# Side-chain changes in a minibinder against a CheX-like protein

The target was the chemotaxis phosphatase CheX-like domain-containing protein from Desulfobacter.

Target sequence: MKKVLMTAITNSISEVMETMFFMPVETGPETILNESGIDLNTALACRLNFTGDICGNIDLISPAPLVAELASNFLGESKDELTWEKRFGTLSEMLNMVSGNALKNVKCTLPFKIGIPGMITGTDLDGCATCTLVETMDSKMAILLSTSMSQ

Starting binder sequence: SARMIRRQLKILKKAVNALREALKDGKPTPKERKVLKKRLKQLRKNLKKLRKKVGEEEEGDDESLTEEEKEEVIKAIDMVNGAIDRIAEIAGL

Here is the predicted structure of the unmutated complex.
């Protein structure tokens, strides 16, 4: 189940980045978050909780400059026009789209329910956890899937 | 890199083509026109950003655009902007 879910998430982020953010990406190998090359002290991170046959969180971790680029593309605004609310709102909306698109494609008995994405910080992240890299032209972000079994 | 610039151009061209296909069956409603206007603005801005990236691309390795390739990509960007202009005209924008 977790492997199927991670595949759906990686396919979803490629599709969302391309269609909604006009940014080509390549999903990279799995790595340890601390070894990803992403500076967790300065990155922006967002977490979405989901429930269903399997429960868990999807985390999206991105360098702040990449979030600004994504927000510029998504909103059709220059980086100078971006407020903090627009930047984080973009990261949150991306995670919402990625999660919703991914989970609709996963076979399940109990339908998935997704929560509202929320901001998290480096203290909420397990630097030893495995993540999947999502590489752009000149940057990268990470996706982390945490799971537990539904009772 | 030249590969990623070409991929982004292809993505933007595909998005513009999808809008053209959506309009072939009839004129948009006023509500649809408002959404379309925002979408076209988004696409123009992304093409402008891509054009700037092409101009800032340094030659020197296999991953960079040659001057001829830069001209090719810029011409293609201008053609996609022309397609956006035609879509806007058809939609009454």
């Amino acid at each position: 189940m977790k492997k199927v879910l991670m595949t759906a998430i990686t396919n979803s982020i490629s599709e969302v980045m391309e269609t909604m953010f006009f940014m080509p990406v390549e999903t990279g190998p799995e790595t340890i978050l601390n070894e990803s090359g992403i500076d967790l002290n300065t990155a922006l991170a967002c977490r979405l909780n989901f429930t269903g046959d399997i429960c868990g969180n999807i985390d999206l971790i991105s360098p702040a400059p990449l979030v600004a680029e994504l927000a510029s593309n998504f909103l059709g605004e220059s980086k100078d026009e971006l407020t903090w609310e627009k930047r984080f709102g973009t990261l949150s909306e991306m995670l919402n789209m990625v999660s919703g698109n991914a989970l609709k494609n996963v076979k399940c008995t109990l339908p998935f329910k997704i929560g509202i994405p929320g901001m998290i910080t480096g203290t909420d992240l397990d630097g030893c956890a495995t993540c999947t890299l999502v590489e752009t032209m000149d940057s990268k972000m990470a996706i982390l899937l945490s799971t537990s079994m539904s009772q | 890199s030249a590969r990623m610039i070409r991929r982004q151009l292809k993505i933007l061209k595909k998005a513009v083509n999808a809008l053209r296909e959506a309009l072939k069956d009839g004129k948009p409603t006023p509500k649809e026109r408002k959404v379309l206007k925002k979408r076209l603005k988004q696409l123009r801005k992304n093409l402008k950003k891509l054009r700037k990236k092409v101009g800032e691309e340094e030659e020197g390795d296999d991953e960079s655009l040659t001057e001829e390739e830069k001209e090719e990509v810029i011409k293609a960007i201008d053609m996609v902007n022309g397609a956006i202009d035609r879509i806007a005209e058809i939609a009454g924008l």

All structures here were computed rather than measured, so every effect on binding should be read as a prediction.

## Round 1: M4→R/Q42→R/N46→L

In the starting binder, the first template, M4 on helix 1 lay against target P24 and M137. On helix 2, Q42 and N46 both touched target F22 and hydrogen-bonded to the target's F74 backbone and N73, respectively.

The predicted effect of changing all three was strongly negative. The variant could not be placed reliably on the target, and no single change could be blamed.

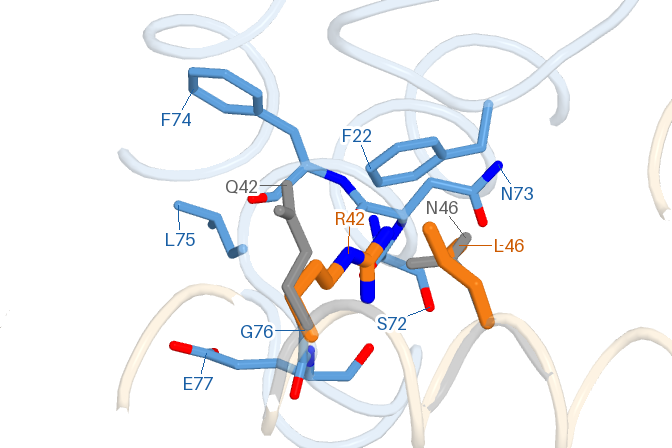
Q42→R and N46→L, overlaid on the template's pose near target F22, N73 and F74, with old side chains gray, new ones orange and target residues blue. Dashes in these pictures mark polar contacts in a single prediction; the discussion ignores those that don't recur across predictions.

## Round 2: I11→Y

Binder I11, on helix 1, sat among target E18, F22 and P24. Tyrosine there was computed to be highly unfavorable. No convincing binding mode emerged, perhaps because the ring was too large for that space.

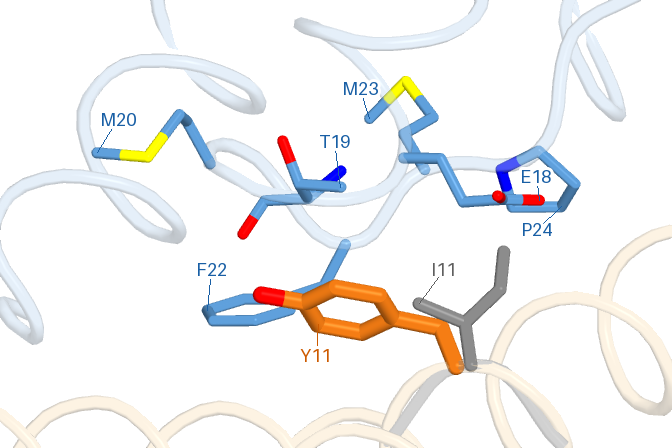
I11→Y, superimposed on the template's pose beside target E18, F22 and P24.

## Round 3: K53→E

On binder helix 2, K53 formed a salt bridge with target E69. Reversing its charge was expected to hurt badly. The variant's position was uncertain, but repulsion between the new carboxylate and nearby target acids was a plausible cause.

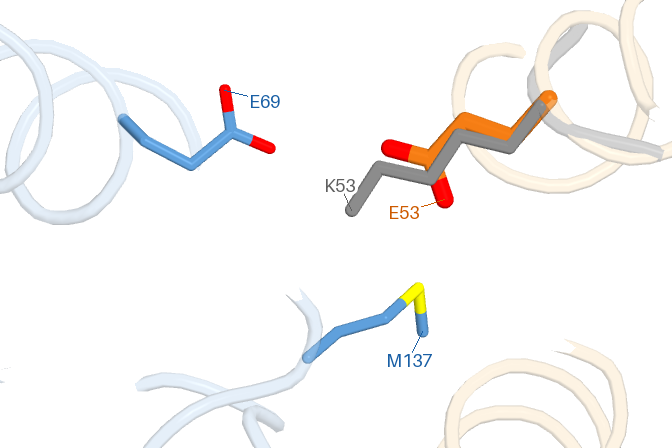
K53→E, laid onto the template's pose with target E69 and M137.

## Round 4: R3→Y

Binder R3, near the start of helix 1, paired with target E26. The change to tyrosine had a negative predicted effect, and the starting design remained the template. There was no dependable pose to inspect, though a neutral ring presumably could not replace the salt bridge.

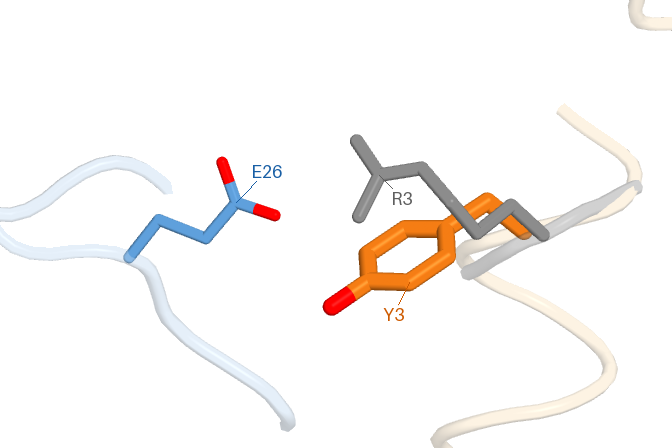
R3→Y, overlaid on the template's pose next to target E26.

## Round 5: N46→L

This change from round 1 now came alone. Binder N46 had touched target F22 and N73, hydrogen-bonding to both the backbone and side chain of the latter. Leucine was computed to be favorable, and the variant became the template.

L46 gave up those bonds and packed only on F22, suggesting that a nonpolar neighbor suited this ring better. Elsewhere, binder M4, Q8 and A15 gained contacts with target E26, M137 and F22, respectively, while binder L12 and L43 left F22 and Q42 lost its bond to target F74. The round 1 penalty therefore seemed to involve the other changes.

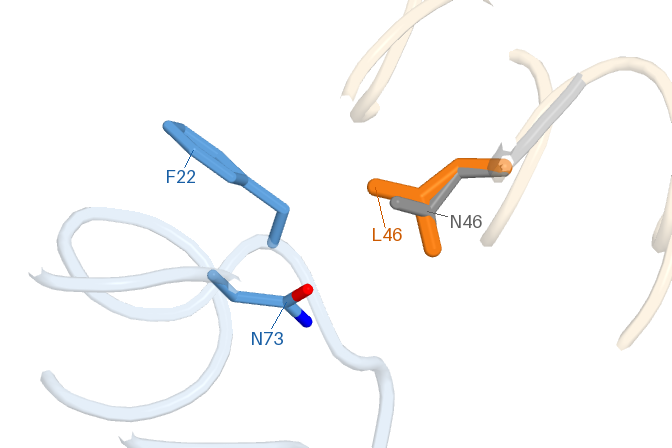
N46→L near target F22 and N73, with the old binder laid onto the new pose.

## Round 6: I5→K

Binder I5, on helix 1, only grazed target M137 in the new template. The predicted effect of lysine was essentially neutral, and it was not kept. K5 grazed the same residue, so the position probably contributed little.

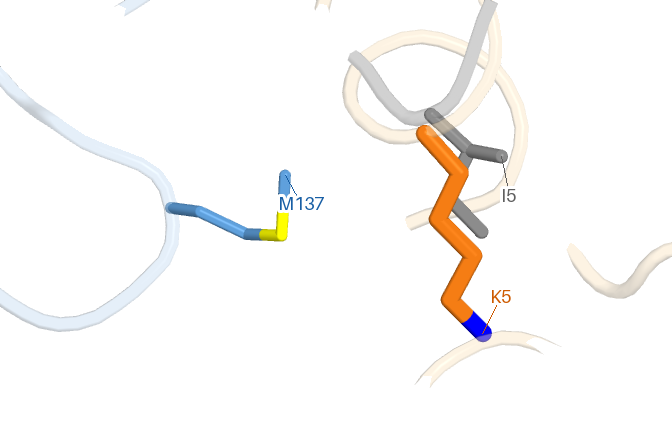
I5→K beside target M137.

## Round 7: R7→Y

From helix 1, binder R7 rested on target P24 and hydrogen-bonded to the backbone of target V25. A tyrosine here was expected to hurt.

Y7 kept P24 but traded the V25 bond for packing and a hydrogen bond with target E18, while binder I11 gained target M23. These added contacts did not explain the result, although the rigid ring may have fitted awkwardly.

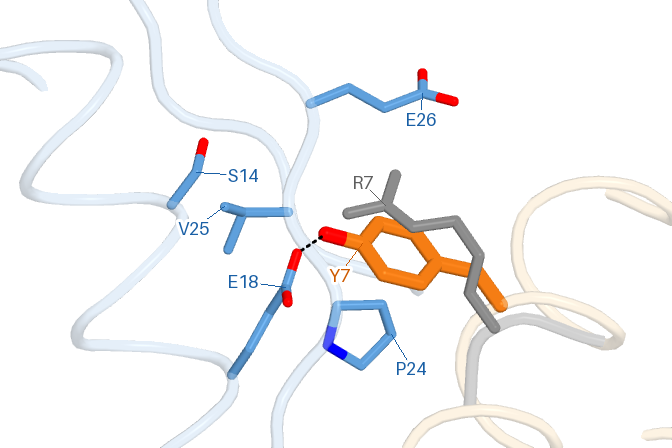
R7→Y among target E18, P24, V25 and E26.

## Round 8: M4→H

Binder M4 now lay across target P24, E26, T136 and M137. Histidine was computed to be very unfavorable, and the complex had no well-defined arrangement. A shorter, more polar side chain probably covered this patch poorly.

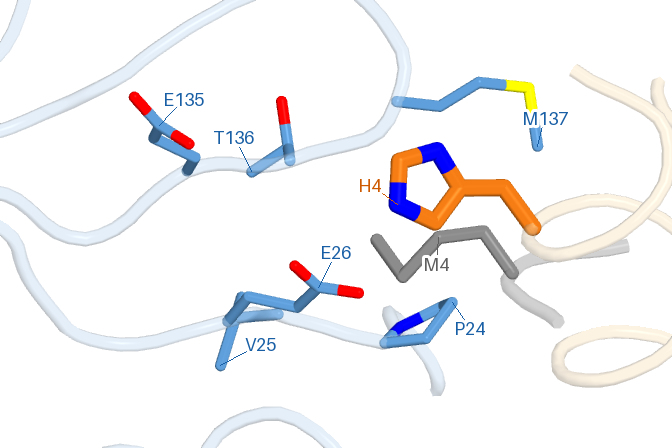
M4→H with target P24, E26, T136 and M137.

## Round 9: I5→R/R7→A/K38→A

Binder I5 brushed target M137, R7 engaged target P24 and V25, and K38, on helix 2, just reached target G76 and E77. Together the changes had a strongly negative predicted effect, leaving the round 5 template in place. Without a trustworthy pose, the cost of removing two long basic side chains could not be separated from that of adding one at position 5.

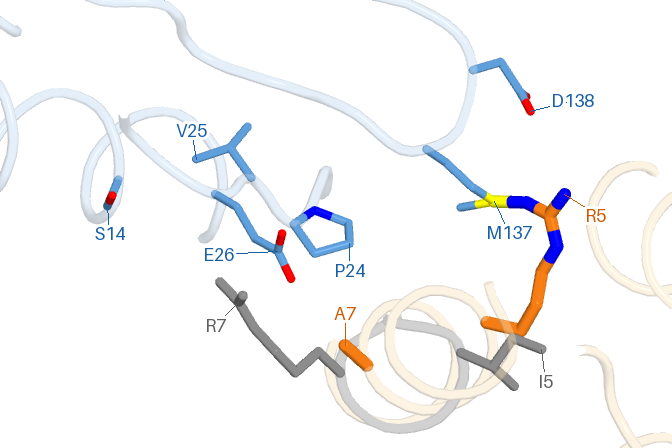
R7→A and I5→R near target P24, V25, E26 and M137.

## Round 10: M4→W/Q42→R/L43→I

In the template, binder M4 covered the target patch around P24 and M137. On helix 2, Q42 touched and hydrogen-bonded to target N73, while L43 had no consistent partner. The combination was expected to help greatly, and all three changes entered the template.

W4 kept methionine's contacts and added target V25. R42 retained the N73 interactions and reached target S72, and I43 met target F22. Binder K38 also gained a salt bridge with target E77, while Q8 lost target M137.

The broad indole may have covered its patch more fully, and the branched isoleucine may have fitted F22 better, but neither was tested alone. Since R42 and L46 were both accommodated here, M4→R became the likeliest source of trouble in round 1.

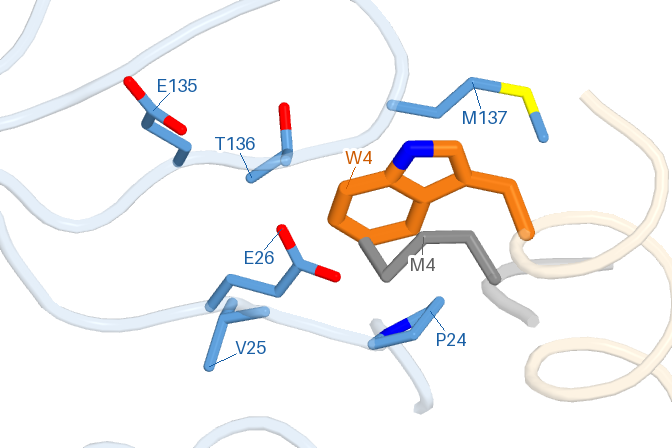
M4→W against target P24, V25, E26, T136 and M137.

## Round 11: R39→E

Binder R39, on helix 2, lay against target F22. With glutamate, the predicted effect was sharply negative. No reliable placement was found, but the shorter side chain probably offered F22 less surface, and its charge may have been unwelcome on this acidic face of the target.

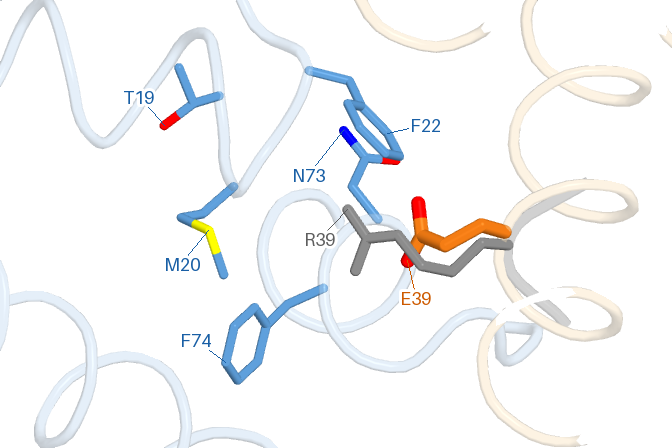
R39→E, superimposed on the template's pose near target M20, F22 and F74.

## Round 12: Q8→K

On helix 1, binder Q8 hydrogen-bonded to the backbone of target F22 and touched target P24. Lysine was computed to be unfavorable. K8 made the same contacts, so they offered no explanation; one possibility was the cost of partly burying a charge.

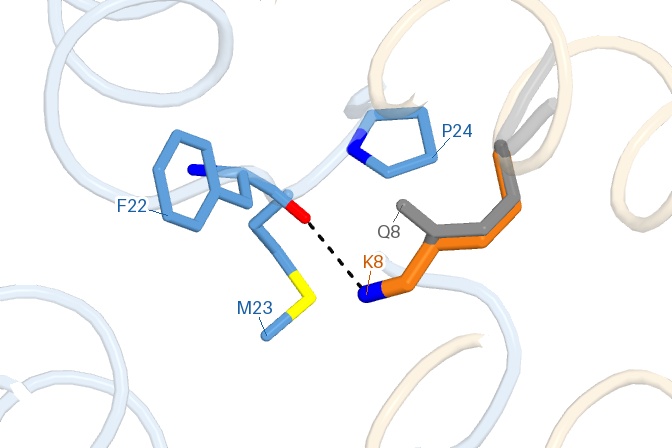
Q8→K beside target F22, M23 and P24.

## Round 13: R7→A

In this template, binder R7 packed against target P24 and E26 and formed a salt bridge with the latter. Trimming it to alanine was expected to make little difference, and arginine stayed.

A7 still touched P24, and the salt bridge appeared dispensable. That pointed to tyrosine itself as the problem in round 7, and suggested that R7→A alone did not account for round 9, although both rounds used an earlier template.

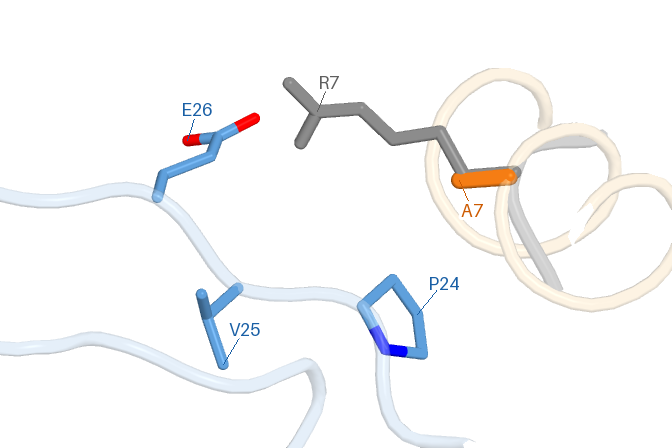
R7→A with target P24, V25 and E26.

## Round 14: I84→L

Binder I84 sat on helix 3, with no persistent contact with the target. Its replacement by leucine was computed to be strongly unfavorable.

L84 did not engage the target either, and the only contact lost was between binder R42 and target S72. That hardly explained so large an effect. Altered packing among the binder's own helices may have been responsible.

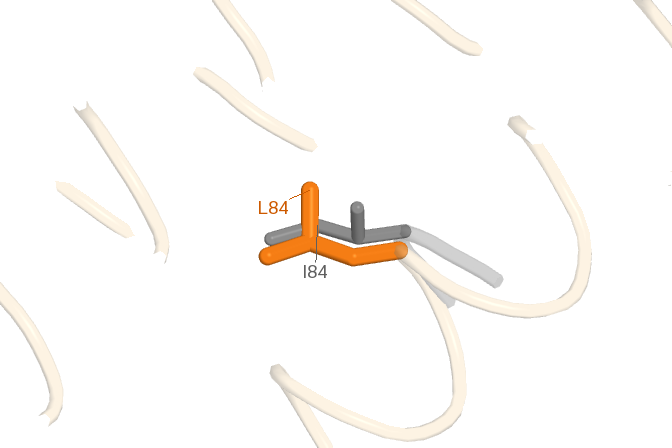
I84→L, with no target residue near enough to be drawn.

## Round 15: I11→T

Binder I11 still sat among target E18, F22 and P24. Threonine had a positive predicted effect and was carried forward.

T11 kept those neighbors and added target M23. One helical turn along, binder K14 gained salt bridges with target E15 and E18 and packed against E18. Meanwhile, binder W4 lost target V25, and K53 lost a salt bridge it had by then formed with target D138. The smaller branched side chain may have let helix 1 settle closer here, which would also fit the result with bulky tyrosine.

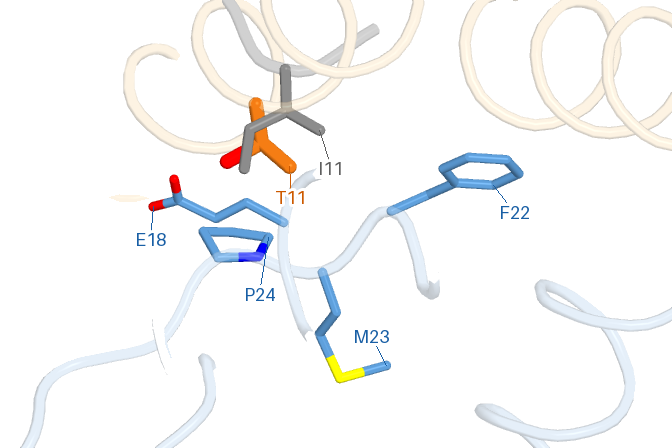
I11→T among target E18, F22, M23 and P24.

## The resulting design: M4→W/I11→T/Q42→R/L43→I/N46→L

The round 15 variant was the best overall. It was computed to be far more favorable than the start, and its interface was predicted with confidence.

Final binder sequence: SARWIRRQLKTLKKAVNALREALKDGKPTPKERKVLKKRLKRIRKLLKKLRKKVGEEEEGDDESLTEEEKEEVIKAIDMVNGAIDRIAEIAGL

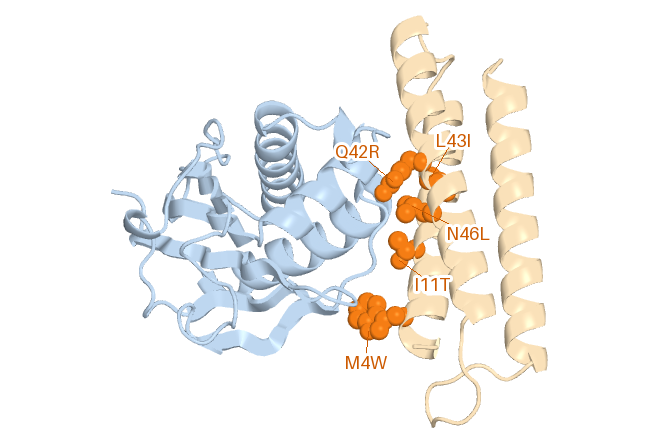
The whole final complex, with the target pale blue, the binder pale orange and side chains that differ from the start as orange spheres.

## What this target wanted from a binder

The predictions favored close packing around target F22 and P24. On binder helix 1, that meant a large hydrophobic residue at position 4, neutral glutamine at 8 bonding to the F22 backbone, and a compact residue at 11, where threonine was preferred. On helix 2, R39, R42, I43 and L46 gathered around F22, with R39 also bonding to the backbones of target M20 and F74. Leucine at 46 helped on its own, whereas W4, R42 and I43 were supported only as a group.

Around this center, the favored design set basic residues against target acids: binder R3 with E26, K14 with E15 and E18, and K38 with E77. Binder positions 5 and 7 were more forgiving, accepting lysine and alanine, respectively.

The predictions argued against glutamate at binder positions 39 or 53, tyrosine at 3, 7 or 11, histidine and probably arginine at 4, and lysine at 8. They also favored keeping I84, where even a conservative change away from the interface carried a large computed cost.